Side-chain replacements in a minibinder against an Entomomonas DUF4354 family protein

The target was a DUF4354 family protein from Entomomonas.

Target sequence: MKKIIVSGLGLLLATSVYAASPYDTVMVRSSQGELSAVSVANKAFYVKSFNVELINIGPKPVDLSKVCFKAYDDKGKEFKVDTIDEVFTTGILKAQGHIKSFIEFASEDDAVYNTQIVKLATDCD

Starting binder sequence: QQAKVQALALFLQNAGFKKVDARPTDNPRIVEADVETPDGRKLTIRHWFDDDDPEPRPASLARFLKALQ

Predicted complex (target, then binder):
């Protein structure tokens, strides 16, 4: 997309568009959390928890119901959320607001343990 | 609940996990255990027992062993 966020030094280009995506103003920080595994009925799977912080640095509230979170390993392999705190899916992230909670990812082998980072995505399946 | 905790701990110890620390949870069917894998990774295992059966199901737990070795 050719839309440019202009820092606006000295030209007063007030027409710089901040509206490319409302999620452009949401900072995401993640840190690796606990490793676990679940054994239930005839299934077993591996789980990795992340502590995830969202910070809305923009002037408008952000509706989190239309985004998803994905975790990635160092080779770019993508993992989908298994369990997520409801605050990340049903809440409004106020201007200058902050949410910090857990998100868990899973796989049928230990591949999820190699994940290192969580990112927001809008291409949710 | 105590019998399920002991059963899980014994199963995990016999399977080769180290530093096994099993404990009950608020759900009487679920027992948790902190373990160290043979290769040194630390993880928490949550196991759902079947109704009134204090024994871990070997097939579901055996998958952990294969993936972790």
């Amino acid at each position: 997309m050719k839309k440019i966020i202009v820092s606006g030094l000295g030209l007063l280009l007030a027409t710089s568009v901040y509206a490319a995506s409302p999620y452009d103003t949401v900072m995401v920080r993640s840190s690796q959390g606990e490793l676990s595994a679940v054994s239930v009925a005839n299934k077993a799977f591996y789980v990795k928890s992340f502590n995830v912080e969202l910070i809305n640095i923009g002037p408008k509230p952000v509706d989190l119901s239309k985004v998803c979170f994905k975790a990635y390993d160092d080779k770019g392999k993508e993992f989908k959320v298994d369990t997520i705190d409801e605050v990340f899916t049903t809440g409004i992230l106020k201007a200058q607001g902050h949410i910090k909670s857990f998100i868990e990812f899973a796989s049928e082998d230990d591949a999820v343990y190699n994940t290192q980072i969580v990112k927001l995505a809008t291409d949710c399946d | 609940q105590q019998a399920k905790v002991q059963a899980l701990a014994l199963f995990l110890q016999n399977a080769g996990f180290k530093k096994v620390d099993a404990r009950p949870t608020d759900n009487p069917r679920i027992v948790e255990a902190d373990v160290e894998t043979p290769d040194g990774r630390k993880l928490t295992i949550r196991h759902w027992f079947d109704d009134d059966d204090p024994e871990p199901r070997p097939a579901s737990l055996a998958r952990f062993l294969k993936a972790l070795q």

All structures and binding outcomes reported here were predicted by computation, and none was measured in an assay.

Variant 1. The replacements p.Arg46Gln, p.Trp48Ala and p.Phe64Tyr were evaluated together. This binder was predicted to bind far more weakly than the running best, the starting design. Originally, Arg46 and Trp48 in the binder's second strand formed backbone hydrogen bonds with target Ala37 and Ser39, and Trp48 also lay against target Val38 and Val40. Phe64, in the second helix, rested on target Ala37, Ala44 and Tyr46. The variant could not be placed reliably; losing tryptophan's broad nonpolar surface may have contributed.

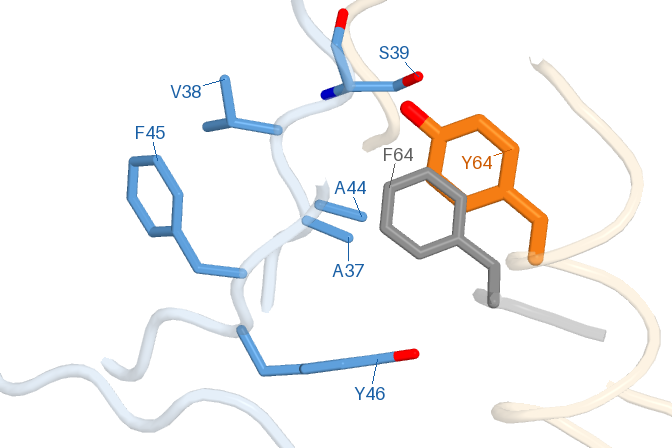
The p.Phe64Tyr site near target Ala37, Ala44 and Tyr46, with the old side chain gray, the new one orange and target residues blue. Here and below, any dashes link polar atoms that lie close in one sampled model; the text goes by what most predictions agree on, which may be fewer bonds.

Variant 2. Compared with the running best, p.Arg41Lys with p.Leu43Trp produced much looser predicted binding. In the binder's second strand, Arg41 had formed a salt bridge with target Asp110, and Leu43 had touched target Leu35. No dependable binding position emerged. Lysine keeps the positive charge with less reach, while tryptophan may have been too bulky for the leucine's place.

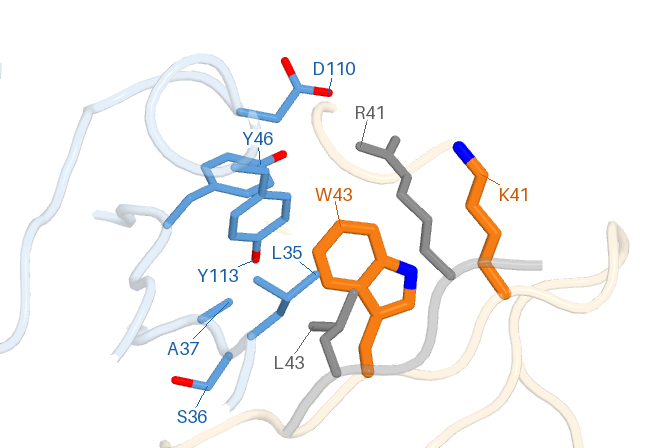
The p.Leu43Trp and p.Arg41Lys sites with target Leu35, Tyr46, Asp110 and Tyr113.

Variant 3. The binder was altered by p.Thr44Ile and p.Leu61Met. Its predicted grip on the target was thereby tightened, and the variant became the running best. Binder Ile44 kept threonine's backbone hydrogen bonds to target Leu35 and Ala37 and added side-chain contact with Glu34. Nearby, binder Arg46 gained a salt bridge to target Glu34 and a hydrogen bond to Ser36. Helical Met61, like the leucine, only grazed target Ser39. Isoleucine suits strands and offers more nonpolar surface, a plausible benefit, although neither replacement was tested alone.

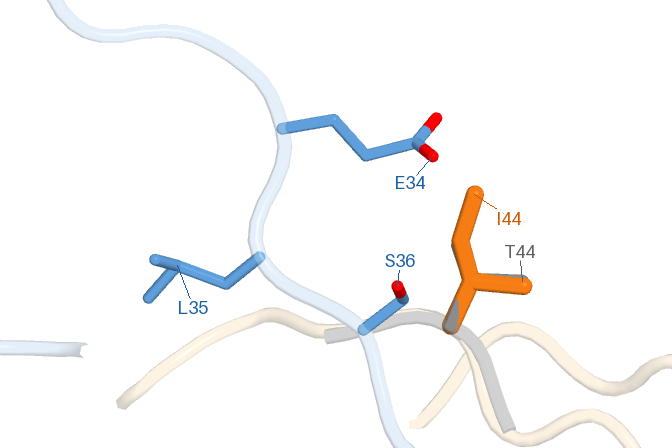
The p.Thr44Ile site with target Glu34, Leu35 and Ser36.

Variant 4. Against the running best, p.Arg57Asp, p.Ser60Glu and p.Ala67Lys together likely lost on binding. The binder's loop residue Arg57 had touched target Ala41, and helical Ser60 had hydrogen-bonded to target Ser39 while contacting Asn42 and Lys43. Neither acidic substitute held a stable contact. Binder Lys67 exchanged alanine's contacts with target Tyr46 and Asp109 for the Asn42 backbone and Ala44, and binder Phe64 left target Tyr46, suggesting a displaced helix.

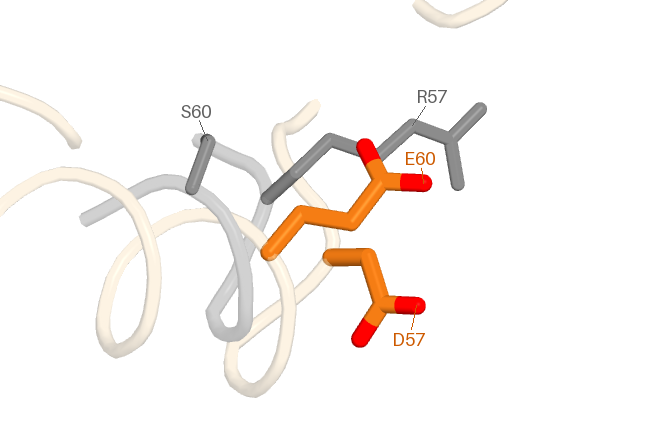
The p.Ser60Glu and p.Arg57Asp sites, with the old binder overlaid on the new pose and no target residue near enough to draw.

Variant 5. The pair p.Ile45Val and p.His47Trp, both in the second strand, was evaluated. This binder was predicted to bind more weakly than the running best. Binder position 45 only brushed target Ala37 before and after. Trp47 still lay against target Ser39 but lacked histidine's hydrogen bonds to it, and binder Ser60 lost its own bond to Ser39 and its contact with Asn42. These polar losses may have gone uncompensated here.

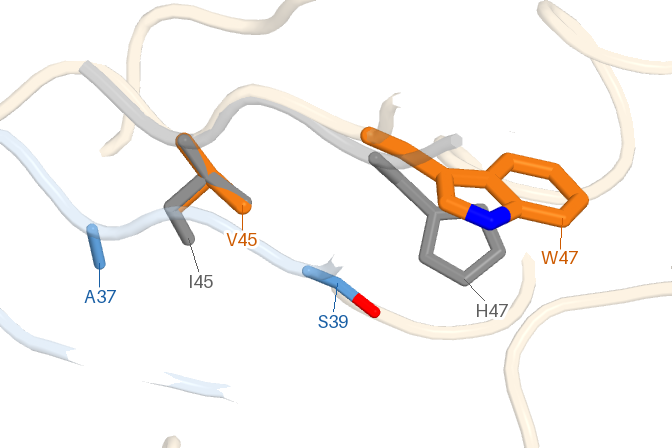
The p.His47Trp and p.Ile45Val sites with target Ala37 and Ser39.

Variant 6. Compared with the running best, p.Phe17His, p.Lys42Pro and p.His47Trp produced much tighter predicted binding, and all three were carried forward. Binder loop position 17 had no lasting target contact in either form, and strand position 42 only skimmed target Leu35. Trp47 again gave up the hydrogen bonds to target Ser39, but the binder settled into a shifted pose, with its Pro58 against target Asn42 and Lys43 and its Met61 against Ala37, Val38, Ser39 and Ala44. Binder Arg46 and Ser60 lost their hydrogen bonds to target Ser36 and Ser39, respectively, and binder Arg41 left target Asp110 to sit near the like-charged Lys48. Better packing may have outweighed these costs. Since Trp47 also appeared in variant 5, its value probably depended on context.

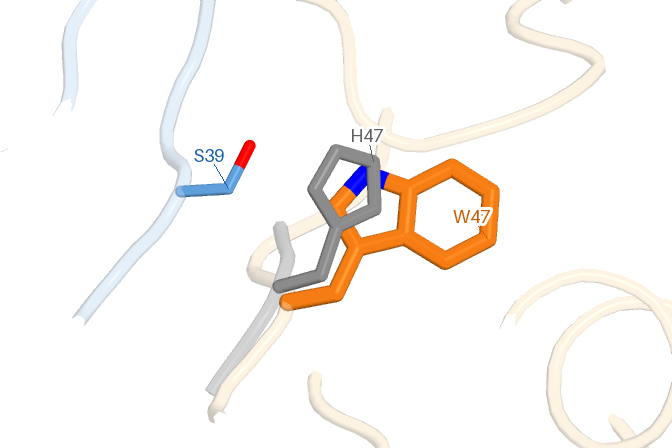
The p.His47Trp site with target Ser39.

Variant 7. The binder was altered by p.Gln6Asp, p.Ile45Val and p.Trp48Leu. Its modelled grip was thereby greatly loosened. Binder position 6, in the first helix, stayed clear of the target, and Val45 remained marginal to target Ala37. Leu48 preserved tryptophan's backbone bond to target Ser39 and its contact with Val40, although binder Phe64 lost target Asp110. Such modest contact changes did not explain so large a decline.

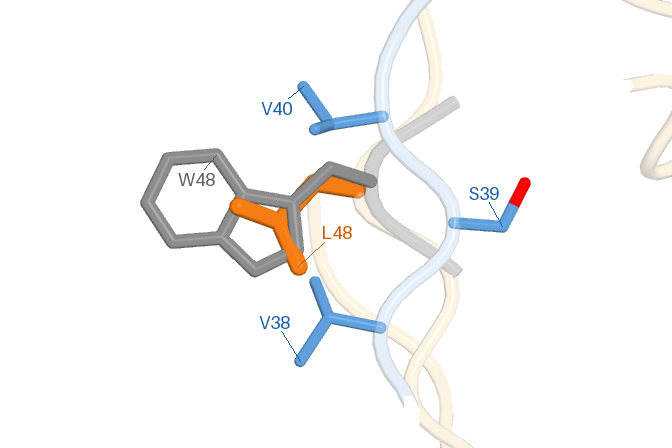
The p.Trp48Leu site with target Val38, Ser39 and Val40.

Variant 8. Against the running best, p.Ile45Tyr, p.Arg57His and p.Met61Thr likely lost on binding by a wide margin. Binder Tyr45 made fuller contact with target Ala37. His57 extended arginine's contact with target Asn42 to Ser39, Lys43 and Ala44, and binder Ala59 and Arg63 formed backbone hydrogen bonds to target Tyr46. However, short, polar Thr61 abandoned methionine's patch at target Ala37 to Ser39 and Ala44, and binder Pro58 left target Asn42 and Lys43. The new contacts apparently could not substitute for that packing.

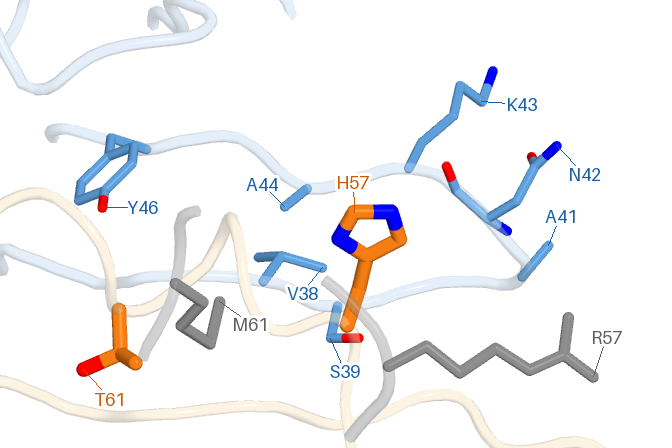
The p.Arg57His and p.Met61Thr sites with target Val38, Ser39, Asn42, Lys43, Ala44 and Tyr46.

Variant 9. The pair p.Lys18Arg and p.Ile30Met was evaluated. This binder was predicted to bind far more weakly than the running best. Neither position, one in a loop and one in the first strand, engaged the target before or after. Binder Arg57 stopped resting on target Asn42, while Ser60 gained a backbone bond to target Tyr46. Any effect was presumably indirect, perhaps because methionine supports a strand less well than isoleucine.

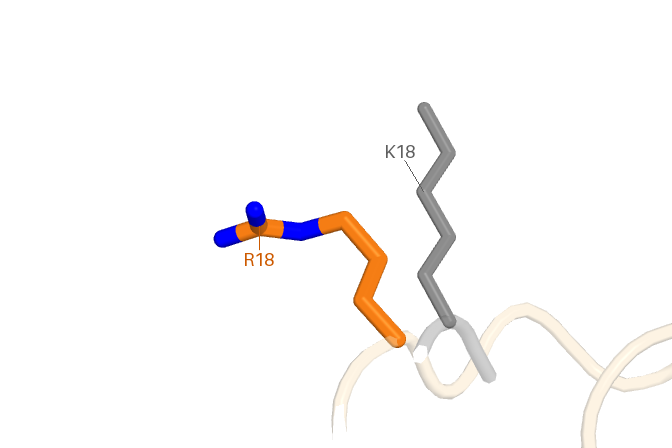
The p.Lys18Arg site, with no target residue near enough to draw.

Variant 10. Compared with the running best, p.Lys18Arg with p.Ala67Gln produced looser predicted binding. Both binder positions lacked stable target contacts in either form. Binder Arg46 regained its hydrogen bond to target Ser36, but Arg57 again lost its packing against target Asn42. The contacts offered no clear explanation.

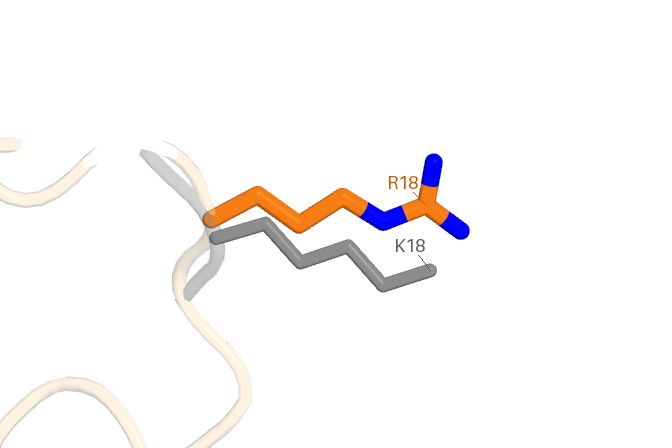
The p.Lys18Arg site in this variant, with no target residue in range.

Variant 11. The binder was altered by p.Arg41Glu, p.Trp48Ser and p.Ser60Trp. Its predicted grip was thereby loosened sharply, and no reliable complex was obtained. Binder Arg41 had lain against target Leu35 and near Lys48, so glutamate might have relieved a repulsion. However, serine removed the large ring that had covered target Val40, and tryptophan added bulk where binder Ser60 had only grazed target Tyr46. Their effects could not be separated.

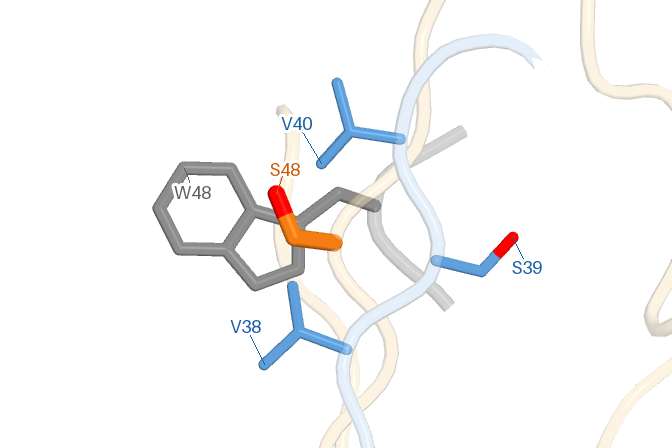
The p.Trp48Ser site with target Val38, Ser39 and Val40.

Variant 12. Against the running best, p.Arg46Tyr with p.Met61Ser likely lost heavily on binding. Binder Tyr46 retained the backbone bonds to target Ala37 and Ser39 and lay against Ser36 and Val38, but could not form arginine's salt bridge with Glu34. Ser61 kept only a slight touch on target Ala44. The pose shifted: binder Ile44 left target Glu34, and Arg57 and Pro58 stopped packing against target Asn42, despite new contacts from binder Ala59 and Arg63. As in variant 8, a small polar residue at position 61 seemed unable to fill methionine's space.

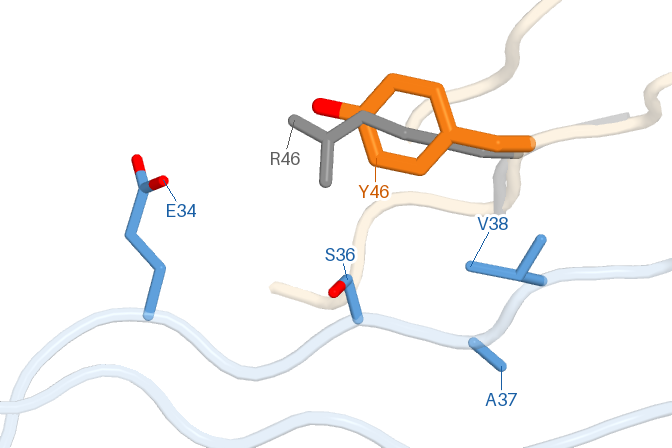
The p.Arg46Tyr site with target Glu34, Ser36, Ala37 and Val38.

Variant 13. The pair p.Ile30Met and p.Arg63Ala was evaluated. This binder was predicted to bind far more weakly than the running best. Neither original residue had engaged the target, and Met30 remained apart. In the binder's second helix, Ala63 formed a backbone bond to target Tyr46, Ala67 touched the same residue, and Phe64 reached target Ala37. Meanwhile, binder Pro58 left target Lys43 and Ala44, suggesting that the helix had moved at the loop's expense.

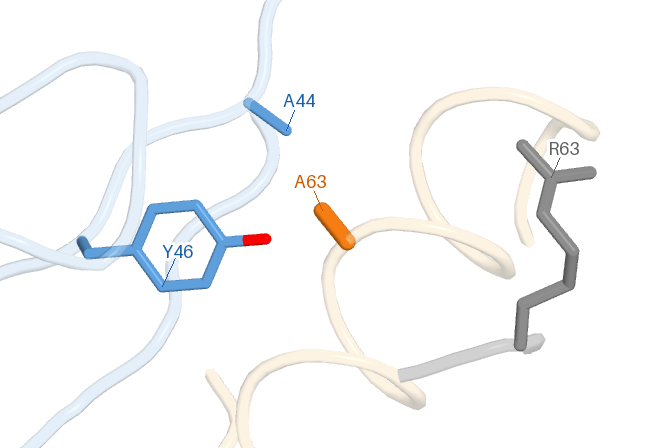
The p.Arg63Ala site with target Ala44 and Tyr46, the old binder overlaid on the new pose.

Variant 14. Compared with the running best, p.Leu8Phe, p.Pro42Lys and p.Ala67Leu produced much looser predicted binding, with no trustworthy placement. The binder's helical positions 8 and 67 had lacked stable target contacts, and Pro42 had only skimmed target Leu35, so direct contacts explained little. Removing proline's backbone constraint or enlarging the helical residues may have disturbed the binder's shape.

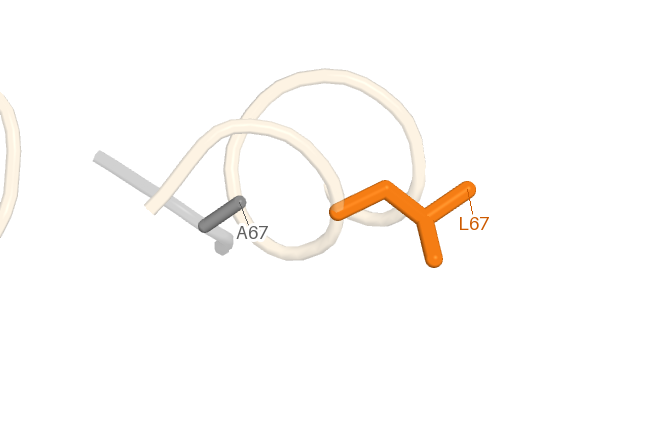
The p.Ala67Leu site, with the variant overlaid on the earlier pose and no target residue near enough to draw.

Variant 15. The binder was altered by p.Arg46Met, p.Arg57Thr and p.Ser60Met. Its computed grip was thereby greatly loosened, and its position became uncertain. Uncharged Met46 could not reproduce the salt bridge to target Glu34, and Thr57 was much shorter than the arginine that had hydrogen-bonded to target Asn42. Met60 enlarged a residue that had only brushed target Tyr46. Any of these may have contributed.

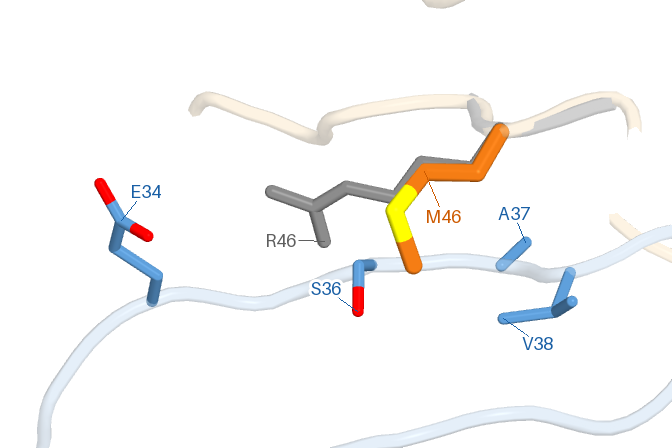
The p.Arg46Met site with target Glu34, Ser36, Ala37 and Val38.

Variant 16. Against the running best, p.Arg41Tyr, p.Arg46Lys and p.Pro56Gly likely lost on binding by a large margin. No convincing pose was found. Binder Arg41 had touched target Leu35, Arg46 had paired with target Glu34, and loop residue Pro56 had grazed target Ser39. Keeping a positive charge at position 46 was insufficient in this combination, and glycine may have made the loop too flexible.

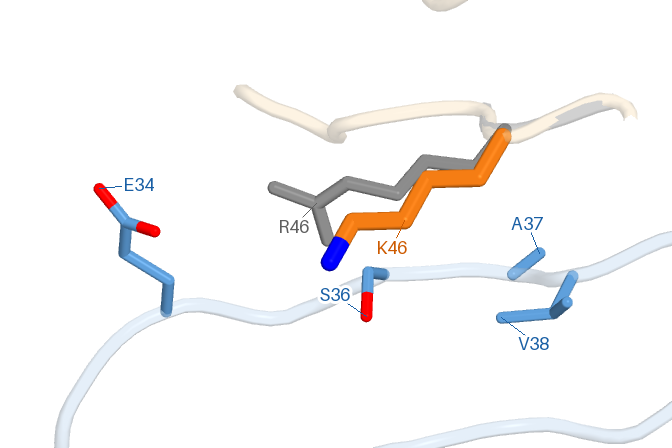
The p.Arg46Lys site with target Glu34, Ser36, Ala37 and Val38.

Variant 17. The pair p.Ile30Met and p.Ser60Ala was evaluated. This binder was predicted to bind far more weakly than the running best. Binder Ala60 touched target Asn42, whereas serine had grazed target Tyr46, and binder Phe64 gained target Ala37. However, binder Pro58 lost target Asn42, Lys43 and Ala44. Met30 again made no target contact, yet every variant carrying it declined steeply, suggesting a structural role for Ile30.

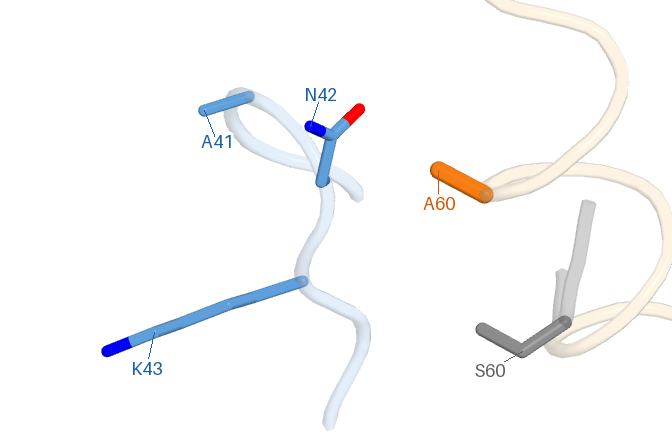
The p.Ser60Ala site with target Ala41, Asn42 and Lys43, the old binder overlaid on the new pose.

The best design overall was variant 6, carrying p.Phe17His, p.Lys42Pro, p.Thr44Ile, p.His47Trp and p.Leu61Met. It was predicted to bind far more strongly than the starting design, with a confidently modelled interface.

Final binder sequence: QQAKVQALALFLQNAGHKKVDARPTDNPRIVEADVETPDGRPLIIRWWFDDDDPEPRPASMARFLKALQ

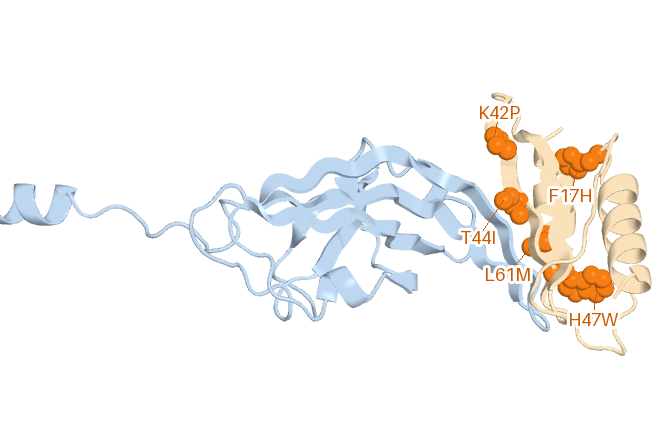
The final complex, with the target pale blue, the binder pale orange and side chains differing from the start as orange spheres.

The predictions favored a binder strand paired with the target's strand, through backbone hydrogen bonds from binder positions 44, 46 and 48 to target Leu35, Ala37 and Ser39. The favored side chains were leucine at 43 against target Leu35, Ser36 and Tyr113, isoleucine at 44 and arginine at 46 facing target Glu34, and large aromatics at 47 and 48 over target Ser39 and Val40.

Beyond the strand, the predictions favored binder Arg57 and Pro58 against the target's Asn42 to Ala44 segment, a long nonpolar residue at 61 against target Ala37 to Ser39 and Ala44, and Phe64 against target Tyr46, Asp110 and Tyr113. They disfavored variants that shrank binder residues 48 or 61, replaced Arg41, Arg46, Arg57 or Ser60, or introduced Met30, even when new contacts appeared. Because replacements were always combined, these individual preferences remained inferences.